# Antibody substitutions against translation initiation factor IF-1

The target was translation initiation factor IF-1.

Target sequence: MKDNVIVVEGEVIENLPNTLFKVKLFNSEKVILCYLSGKMRKNYIKILPGDKIRAEITPYDLNRGRIVYRI

Starting antibody Fv, numbered sequentially along each chain: VH: QVQLVQSGAEVKKPGSSVKVSCKASGGTSKYYSISWVRQAPGQGLEYLGYILMYLLSSNYNEKFKGRVTITADKSTSTAYMELSSLRSEDTAVYYCARKDTYKRRGKETLLVWGQGTMVTVSS VL: DVVMTQSPLSLPVTLGQPASISCRSSQSLVDVDGDNMLNWFQQRPGQSPRRLIYKASNRASGVPDRFSGSGSGTDFTLKISRVEAEDVGVYYCMQDYNIIDTFGQGTKLEIK

Modelled complex:
């Protein structure tokens, strides 16, 4: 759902414990902490450093995102 | 009321660059993107890329990567599109468009277009 | 790239009659939440584009109810139930599913 979220895009720079990822937003200094969407987890999508992704963040926490698409 | 006002028409030589501005005013959300779309005379719409105004993150259509740069000044609510190494086929009207990127579930996201900026590239 | 293909590209219509425009995408536009990320725009002569339909079937604010959108996945349709003189212009579908938006070629609607 695109409502109630801010759509952002970036590159995975680091995989972290508990299936978390540091993502640097394209052409930006901003790095956010991301987790996979439930649908991506169910489909066993593997995310690696260097992968380009789309994530959703909320205005309530601009430093955390839900990965919804891998390029 | 959200309004987008673009800079005036430009006439450029091949090989030069153009920088078009798009100033956003009005609106209640600080969470929006500015996209750039162009239209050559008598032709369809072509997407160039976008910038997220609050986060200053951008991305570009691969066709234009290396020639297009989209930036913004958050303090003046102004986005910029710069196209370099101009060719005659870059002659077009360049539009900016604002899309608010946050809304409640089920509500329409606001989308507003600028008036367009004619860029003519001729020798 | 997601390729958007419209038909017809030219659509002469008698005033008061219905019109229908098709748009097909090269891949599914259904996102992780089940929404069809397909928009319809109208561009009247000499004007900036205006959104008519978002998420395939939702009418944008201020758009007359004679405009409707339908379809899902890869096949979408814009319908005008009764064409009025003010409907003259070019109609575009656009996907915002992918990172980079892409437009169809446009459909020029003319009265005659």
């Amino acid at each position: 759902m695109k409502d109630n979220v801010i759509v952002v895009e970036g590159e995975v720079i680091e995989n972290l414990p508990n299936t978390l990822f540091k993502v640097k937003l394209f052409n930006s200094e901003k790095v956010i902490l991301c987790y996979l969407s439930g649908k991506m987890r169910k489909n066993y999508i593997k995310i690696l450093p260097g992968d380009k992704i789309r994530a959703e963040i909320t205005p309530y926490d601009l430093n955390r995102g839900r990965i919804v698409y891998r390029i | 009321q959200v309004q987008l006002v673009q800079s005036g028409a430009e006439v450029k030589k091949p090989g030069s660059s153009v920088k078009v501005s798009c100033k956003a005013s009005g609106g209640t959300s600080k969470y929006y993107s500015i996209s750039w779309v162009r239209q050559a005379p008598g032709q369809g719409l072509e997407y160039l890329g976008y910038i997220l105004m609050y986060l200053l993150s951008s991305n570009y259509n691969e066709k234009f990567k290396g020639r297009v740069t989209i930036t913004a000044d958050k303090s003046t609510s102004t986005a910029y599109m710069e196209l370099s190494s101009l060719r005659s086929e870059d002659t077009a009207v360049y539009y900016c468009a604002r899309k608010d990127t946050y809304k409640r579930r089920g509500k329409e996201t606001l989308l507003v277009w600028g008036q367009g900026t004619m860029v003519t590239v001729s020798s | 790239d997601v390729v958007m293909t419209q038909s017809p590209l030219s659509l002469p219509v008698t005033l008061g009659q219905p019109a229908s425009i098709s748009c097909r995408s090269s891949q599914s536009l259904v996102d992780v939440d089940g929404d069809n990320m397909l928009n319809w725009f109208q561009q009247r002569p000499g004007q900036s584009p205006r959104r008519l339909i978002y998420k395939a079937s939702n009418r944008a604010s201020g758009v007359p109810d004679r405009f409707s959108g339908s379809g899902s996945g890869t096949d979408f349709t814009l319908k005008i139930s009764r064409v009025e003189a003010e409907d003259v212009g070019v109609y575009y579908c656009m996907q915002d599913y992918n990172i980079i938006d892409t437009f169809g070629q446009g459909t020029k609607l003319e009265i005659k």

All structures and rankings here came from computation, and none from measurement.

## Step 1: Heavy-chain L52F

The heavy-chain substitution L52F, in CDR-H2, ranked lower than the starting design. Leucine had rested against target V8, whereas the phenylalanine variant could not be placed reliably on the target. Both side chains are hydrophobic, so the larger, more rigid ring may have been a poor fit.

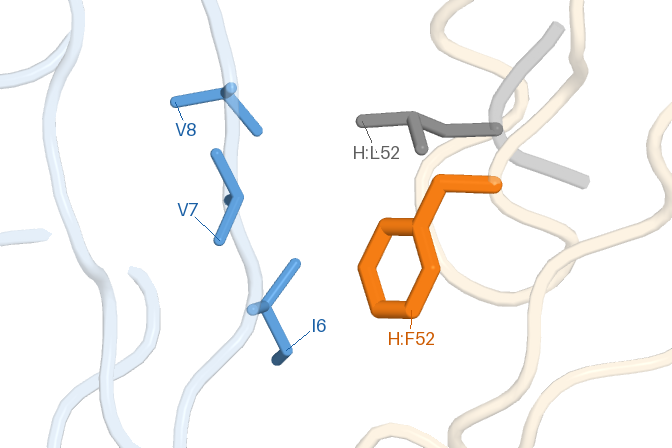
Heavy-chain L52F is shown near target I6, V7 and V8, with the old side chain gray, the new one orange and target residues blue. Only one of the repeated predictions is pictured each time, with dashes for its possible hydrogen bonds; the description keeps to bonds found in a majority of the models.

## Step 2: Heavy-chain Y31R

In CDR-H1, heavy-chain Y31R gave a predicted loss. The tyrosine had lain against target I6 and P59, and with arginine the binding geometry became uncertain. A flexible, charged side chain probably suited these nonpolar neighbors less well than a ring.

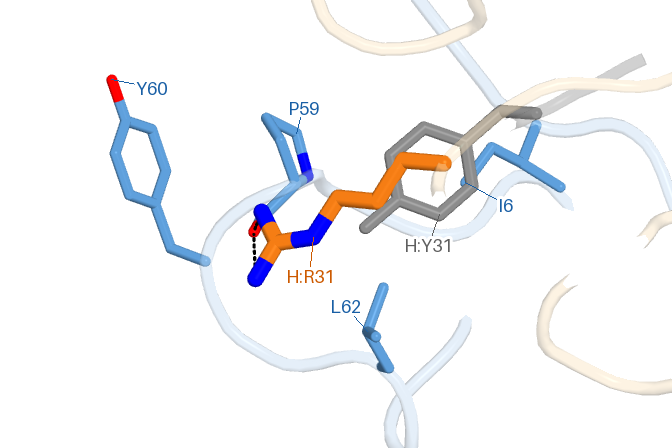
Heavy-chain Y31R appears with target I6, P59, Y60 and L62.

## Step 3: Heavy-chain K103T

Heavy-chain K103T, in CDR-H3, scored about level with the start, which remained the running best. Both residues formed a backbone-to-backbone hydrogen bond with target N4, which may explain why the side chain mattered little. Elsewhere, light-chain D33 gained a salt bridge to target K2, while CDR-H2 lost some packing against target L25 and K30.

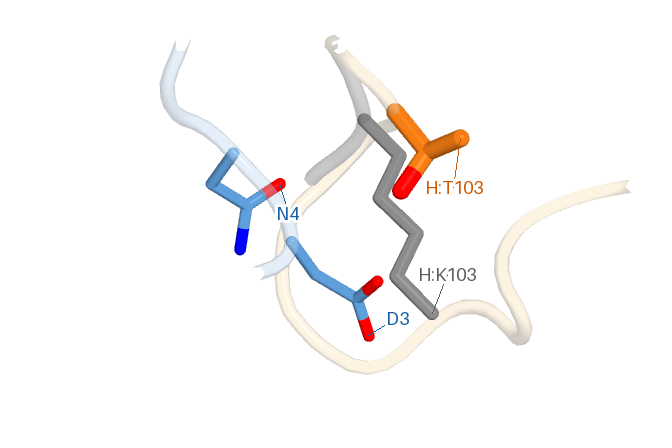
Heavy-chain K103T is drawn beside target D3 and N4.

## Step 4: Heavy-chain R105P and L111Y

Together, heavy-chain R105P and L111Y in CDR-H3 outperformed the start in silico and became the running best. Arginine had touched target M1, whereas proline lay against target K2 and D3. Neither residue at heavy-chain position 111 made a lasting target contact.

Heavy-chain T101 and K103 gained backbone hydrogen bonds with target V7 and V5, respectively, although CDR-H1 and CDR-H2 lost some packing. Proline restricts backbone motion and may have favored this pairing, but neither substitution was tested alone.

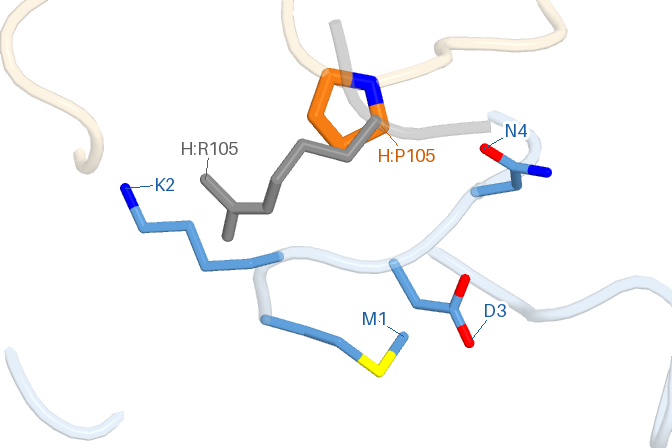
Heavy-chain R105P is shown with target M1, K2, D3 and N4.

## Step 5: Heavy-chain T101Y and light-chain N98G

Combining heavy-chain T101Y with light-chain N98G, in CDR-L3, scored below the running best. Tyrosine packed against target I6 in place of threonine's backbone bond to target V7, and heavy-chain K103 lost its hold on target V5. The asparagine had hydrogen-bonded to target R54 and Y69, but glycine only grazed R54. Either disruption could have caused the loss.

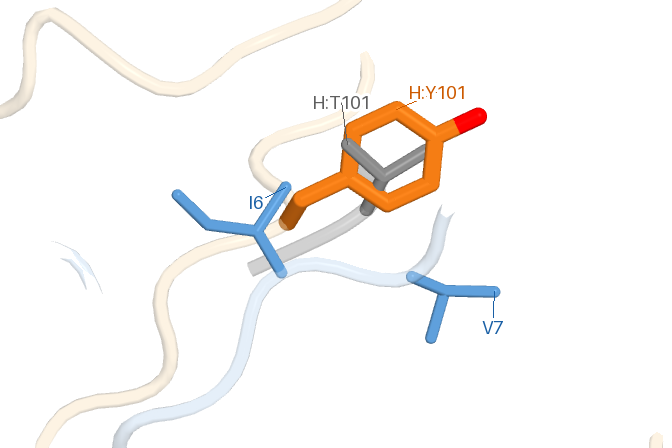
Heavy-chain T101Y appears beside target I6 and V7.

## Step 6: Heavy-chain T101G

On its own, heavy-chain T101G produced a large predicted loss. Threonine had paired with the backbone of target V7, and the glycine variant had no well-defined placement. Glycine can form the same bond, so its flexibility may instead have unsettled the loop.

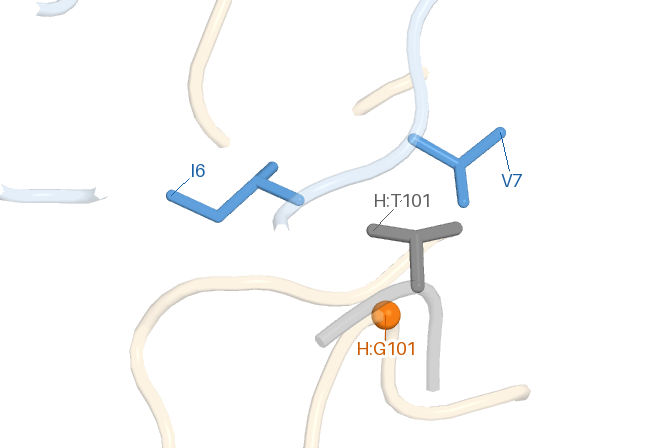
Heavy-chain T101G is overlaid on the earlier design's pose, near target I6 and V7.

## Step 7: Heavy-chain Y102R and light-chain N98D

The variant carrying heavy-chain Y102R and light-chain N98D ranked far lower. In CDR-H3, the tyrosine had hydrogen-bonded to target N4 and nestled against N4, I6 and P59, while the asparagine had engaged target R54 and Y69. No dependable complex emerged. Both substitutions introduced charge at the interface, and their effects could not be separated.

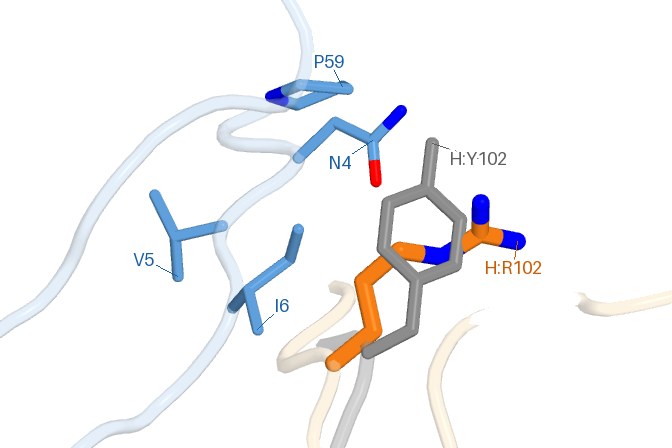
Heavy-chain Y102R is drawn with target N4, V5, I6 and P59.

## Step 8: Heavy-chain K103L and light-chain N98M

Heavy-chain K103L with light-chain N98M left the ranking essentially unchanged and was not kept. Lysine had contacted target V5 and V7 and formed a salt bridge with target E56. In a shifted pose, leucine met target E11, and methionine met target L62 in place of asparagine's bonds to R54 and Y69. The tie therefore said little about either side chain in the earlier pose.

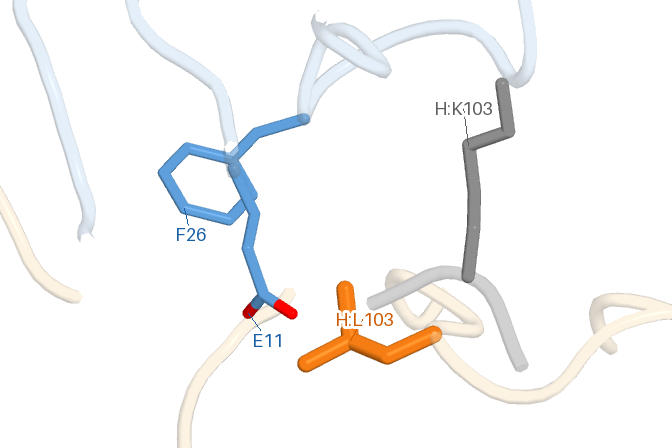
Heavy-chain K103L appears near target E11 and F26, with the old binder overlaid on the new pose.

## Step 9: Heavy-chain S57F and light-chain N98D

Pairing heavy-chain S57F, in CDR-H2, with light-chain N98D scored far below the running best. Serine had hydrogen-bonded to the backbone of target F26, which a phenylalanine side chain cannot do. The variant's position was uncertain, as in step 7. The shared N98D, beside target R54 and Y69, was thus suspect, though never isolated.

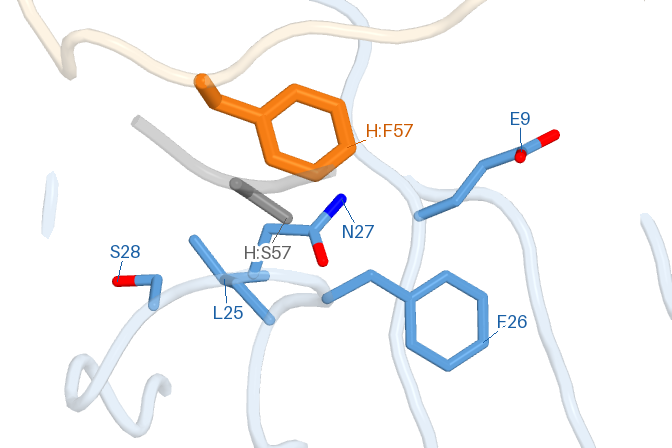
Heavy-chain S57F is shown with target E9, L25, F26, N27 and S28.

## Step 10: Heavy-chain S58Q

Heavy-chain S58Q, in CDR-H2, gave a large predicted gain and joined the running best. Serine had bonded through its backbone to target F26 and N27, yet glutamine kept no consistent target contact.

Heavy-chain Y50 and L52 gained packing against target E9, and Y50 also hydrogen-bonded to target R54. Meanwhile, heavy-chain L52, Y54 and L55 parted from target V8, I6 and L25, respectively. The loop apparently settled differently, but these exchanges did not explain the size of the gain.

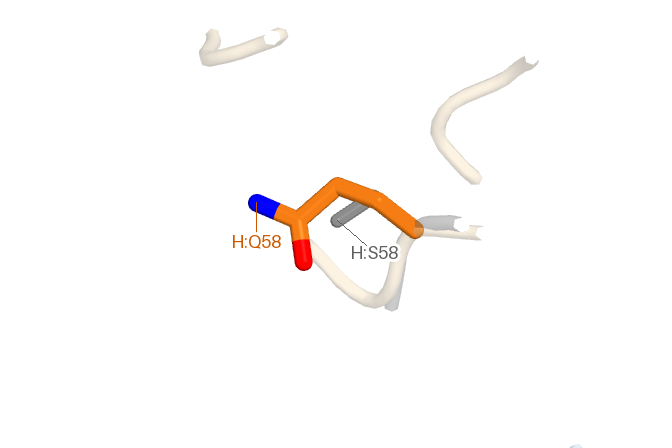
Heavy-chain S58Q is shown with the old binder overlaid on the new pose and no target residue near enough to draw.

## Step 11: Heavy-chain Y50S and light-chain V32I

Heavy-chain Y50S in CDR-H2, together with light-chain V32I in CDR-L1, greatly underperformed the new running best in silico. Serine lost tyrosine's hydrogen bonds to target E9 and R54 and its packing against E9. Isoleucine retained valine's contacts with target S37, K39 and V68 and added R66.

Heavy-chain N59 picked up a bond to target E9, while light-chain N98 lost its bond to target Y69. Removing the tyrosine seemed the likelier cause, although the pairing left this unproven.

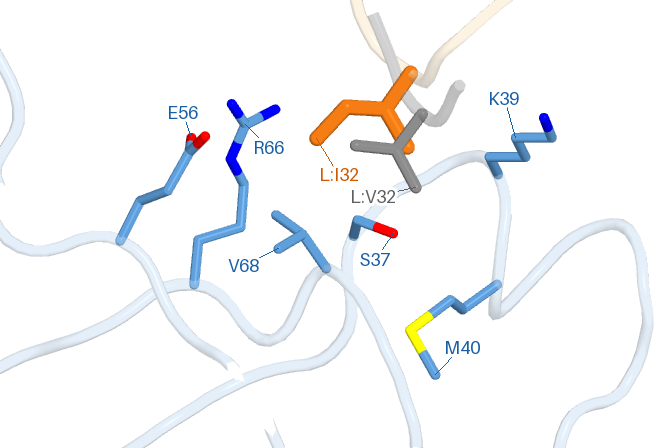
Light-chain V32I appears among target S37, K39, M40, E56, R66 and V68.

## Step 12: Heavy-chain Y31V

With heavy-chain Y31V, the design ranked far lower. Tyrosine had leaned on target I6, and the valine variant yielded no trustworthy pose. Hydrophobicity alone seemed insufficient here, perhaps because valine lacks the reach and breadth of a ring.

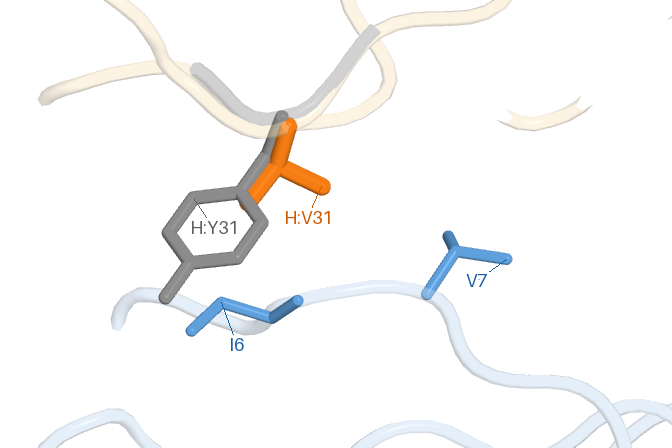
Heavy-chain Y31V is overlaid on the earlier design's pose, beside target I6 and V7.

## Step 13: Heavy-chain Y31R

Heavy-chain Y31R, repeated on the current running best, brought a large predicted loss. Replacing the ring beside target I6 again left the complex poorly defined. Since both long arginine and short valine fell behind, tyrosine's shape probably mattered.

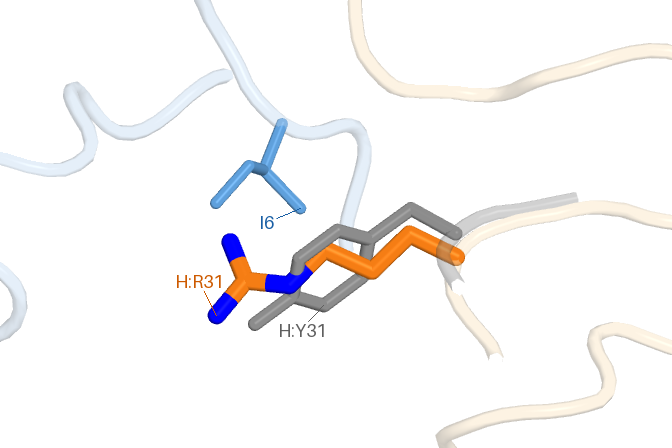
Heavy-chain Y31R is overlaid on the earlier design's pose, next to target I6.

## Step 14: Light-chain D31T

In CDR-L1, light-chain D31T scored far below the running best. Aspartate had hydrogen-bonded through its backbone to target K39, and the variant could not be positioned with confidence. That bond alone did not explain the result. Aspartate may have supported the loop's shape or complemented the nearby positive charge.

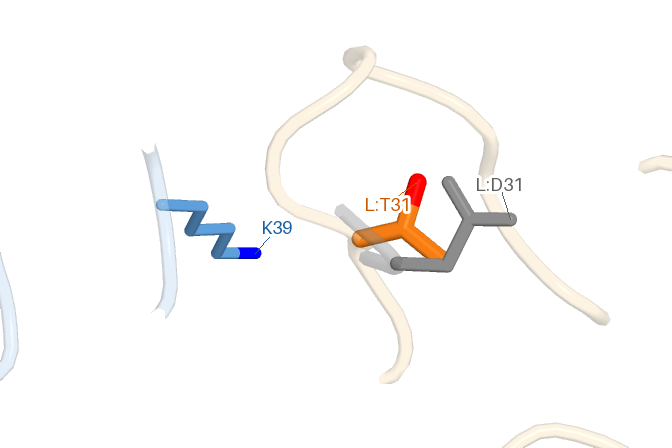
Light-chain D31T is overlaid on the earlier design's pose, near target K39.

## Step 15: Heavy-chain L55F and light-chain I99L

Heavy-chain L55F in CDR-H2 and light-chain I99L in CDR-L3 together ranked higher and were carried forward. Heavy-chain L55 had touched target V8 and made a backbone bond to N27, whereas phenylalanine spread across target V8, L25, K30 and I57. Light-chain L99 kept isoleucine's contacts with target R54, Y69 and I71 and also reached E9, F26 and K52.

Heavy-chain L52 moved from target E9 back to V8, and heavy-chain Y54 and S57 engaged target L62 and F26, respectively. Heavy-chain Y50 gave up its packing against target E9 and its bond to R54. Broader packing at either substituted position could have supplied the gain.

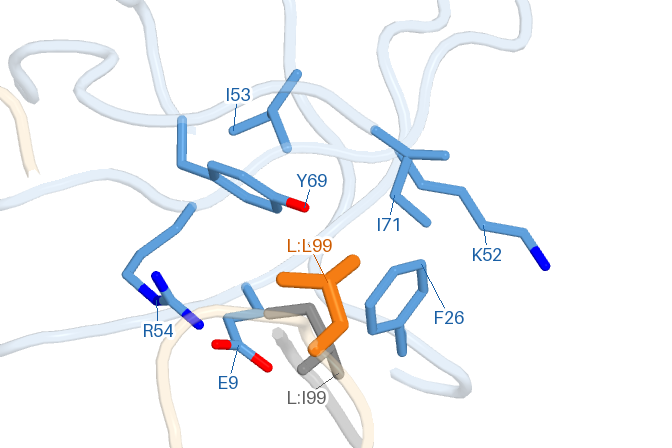
Light-chain I99L appears among target E9, F26, K52, R54, Y69 and I71, with the old binder overlaid on the new pose.

## Step 16: Heavy-chain Y102F and K103Q

The neighboring heavy-chain substitutions Y102F and K103Q ranked far lower than the new running best. Phenylalanine preserved the packing against target N4, I6 and P59 but, lacking a hydroxyl, lost the hydrogen bond to N4. Glutamine kept the backbone bond to target V5 but lost the packing there and the salt bridge to target E56.

Light-chain D33 gained a salt bridge to target R66, while CDR-L3 lost contacts with target K52, R54 and Y69. The missing polar interactions plausibly contributed, in unknown shares.

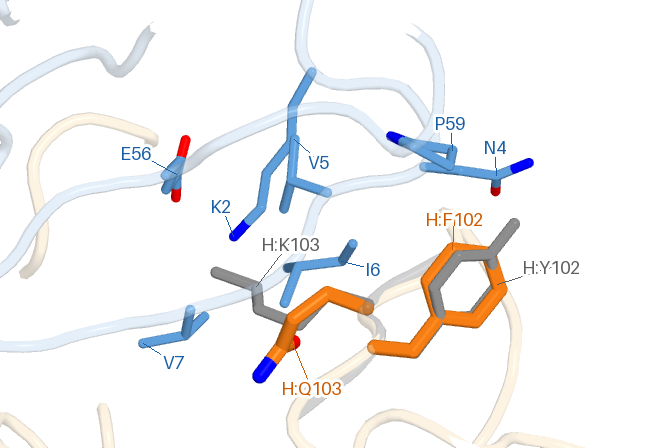
Heavy-chain Y102F and K103Q are drawn with target N4, V5, I6, V7, E56 and P59.

## Step 17: Heavy-chain F55Y and K103S

Heavy-chain F55Y plus K103S underperformed by a wide margin in silico. The antibody adopted a different pose, with tyrosine against target F26 and I71 instead of the patch around V8 and L25. Serine retained none of lysine's contacts. A hydroxyl may have suited that largely nonpolar patch poorly, but losing the lysine could also have mattered.

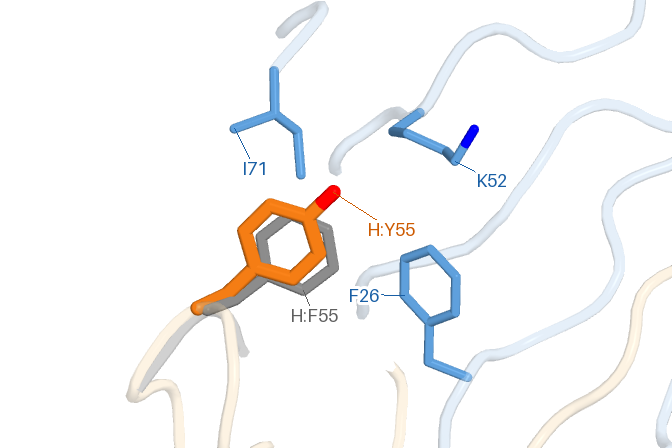
Heavy-chain F55Y appears near target F26, K52 and I71, with the old binder overlaid on the new pose.

## Step 18: Heavy-chain F55S and Y102R

Combining heavy-chain F55S and Y102R led to a large predicted loss. The rings had packed around target V8 and I6, respectively. In an altered pose, serine hydrogen-bonded to target E9 and the arginine backbone to target K24. These bonds apparently did not compensate for the lost aromatic packing.

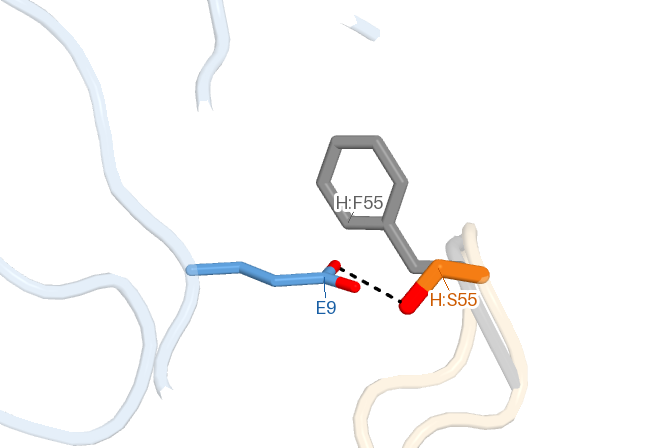
Heavy-chain F55S is shown beside target E9, with the old binder overlaid on the new pose.

## The final design and what the predictions favor

The best design overall was that of step 15, which ranked far higher than the start and had a confidently predicted interface. It carried heavy-chain L55F, S58Q, R105P and L111Y, with light-chain I99L.

Final sequences: VH: QVQLVQSGAEVKKPGSSVKVSCKASGGTSKYYSISWVRQAPGQGLEYLGYILMYFLSQNYNEKFKGRVTITADKSTSTAYMELSSLRSEDTAVYYCARKDTYKRPGKETLYVWGQGTMVTVSS VL: DVVMTQSPLSLPVTLGQPASISCRSSQSLVDVDGDNMLNWFQQRPGQSPRRLIYKASNRASGVPDRFSGSGSGTDFTLKISRVEAEDVGVYYCMQDYNLIDTFGQGTKLEIK

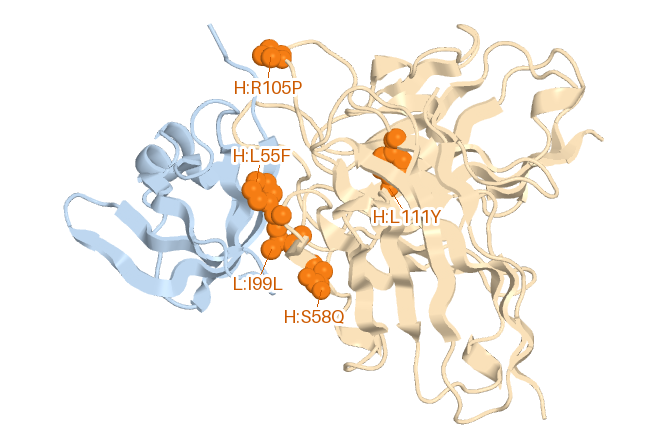
The final complex shows the target in pale blue, the binder in pale orange and side chains that differ from the start as orange spheres.

Near the target's N-terminus, the predictions favor tyrosines at heavy-chain positions 31 and 102 against target I6, and a CDR-H3 backbone paired with target V5 and V7. Heavy-chain T101 and K103 supplied that pairing, which appeared when P105 and Y111 arrived together. The lysine also reached target E56, although some variants tolerated its replacement.

In CDR-H2, they favor heavy-chain Y50 bonding to target E9, L52 against target V8, and F55 over the patch around target L25 and I57. Heavy-chain Q58 gave the only gain attributable to a single substitution, and in the final model it contacted target F26 and N27. On the light chain, they favor D31, hydrogen-bonding N98 and hydrophobic L99, the last two facing target R54 and Y69. The evidence for heavy-chain Y50, F55 and Y102 and light-chain N98 and L99 came only from paired substitutions.

The predictions argue against arginine or valine at heavy-chain position 31, phenylalanine at 52 and glycine at 101, and against threonine at light-chain position 31. More tentatively, they discourage exchanging the binder's interface rings for small polar or charged side chains.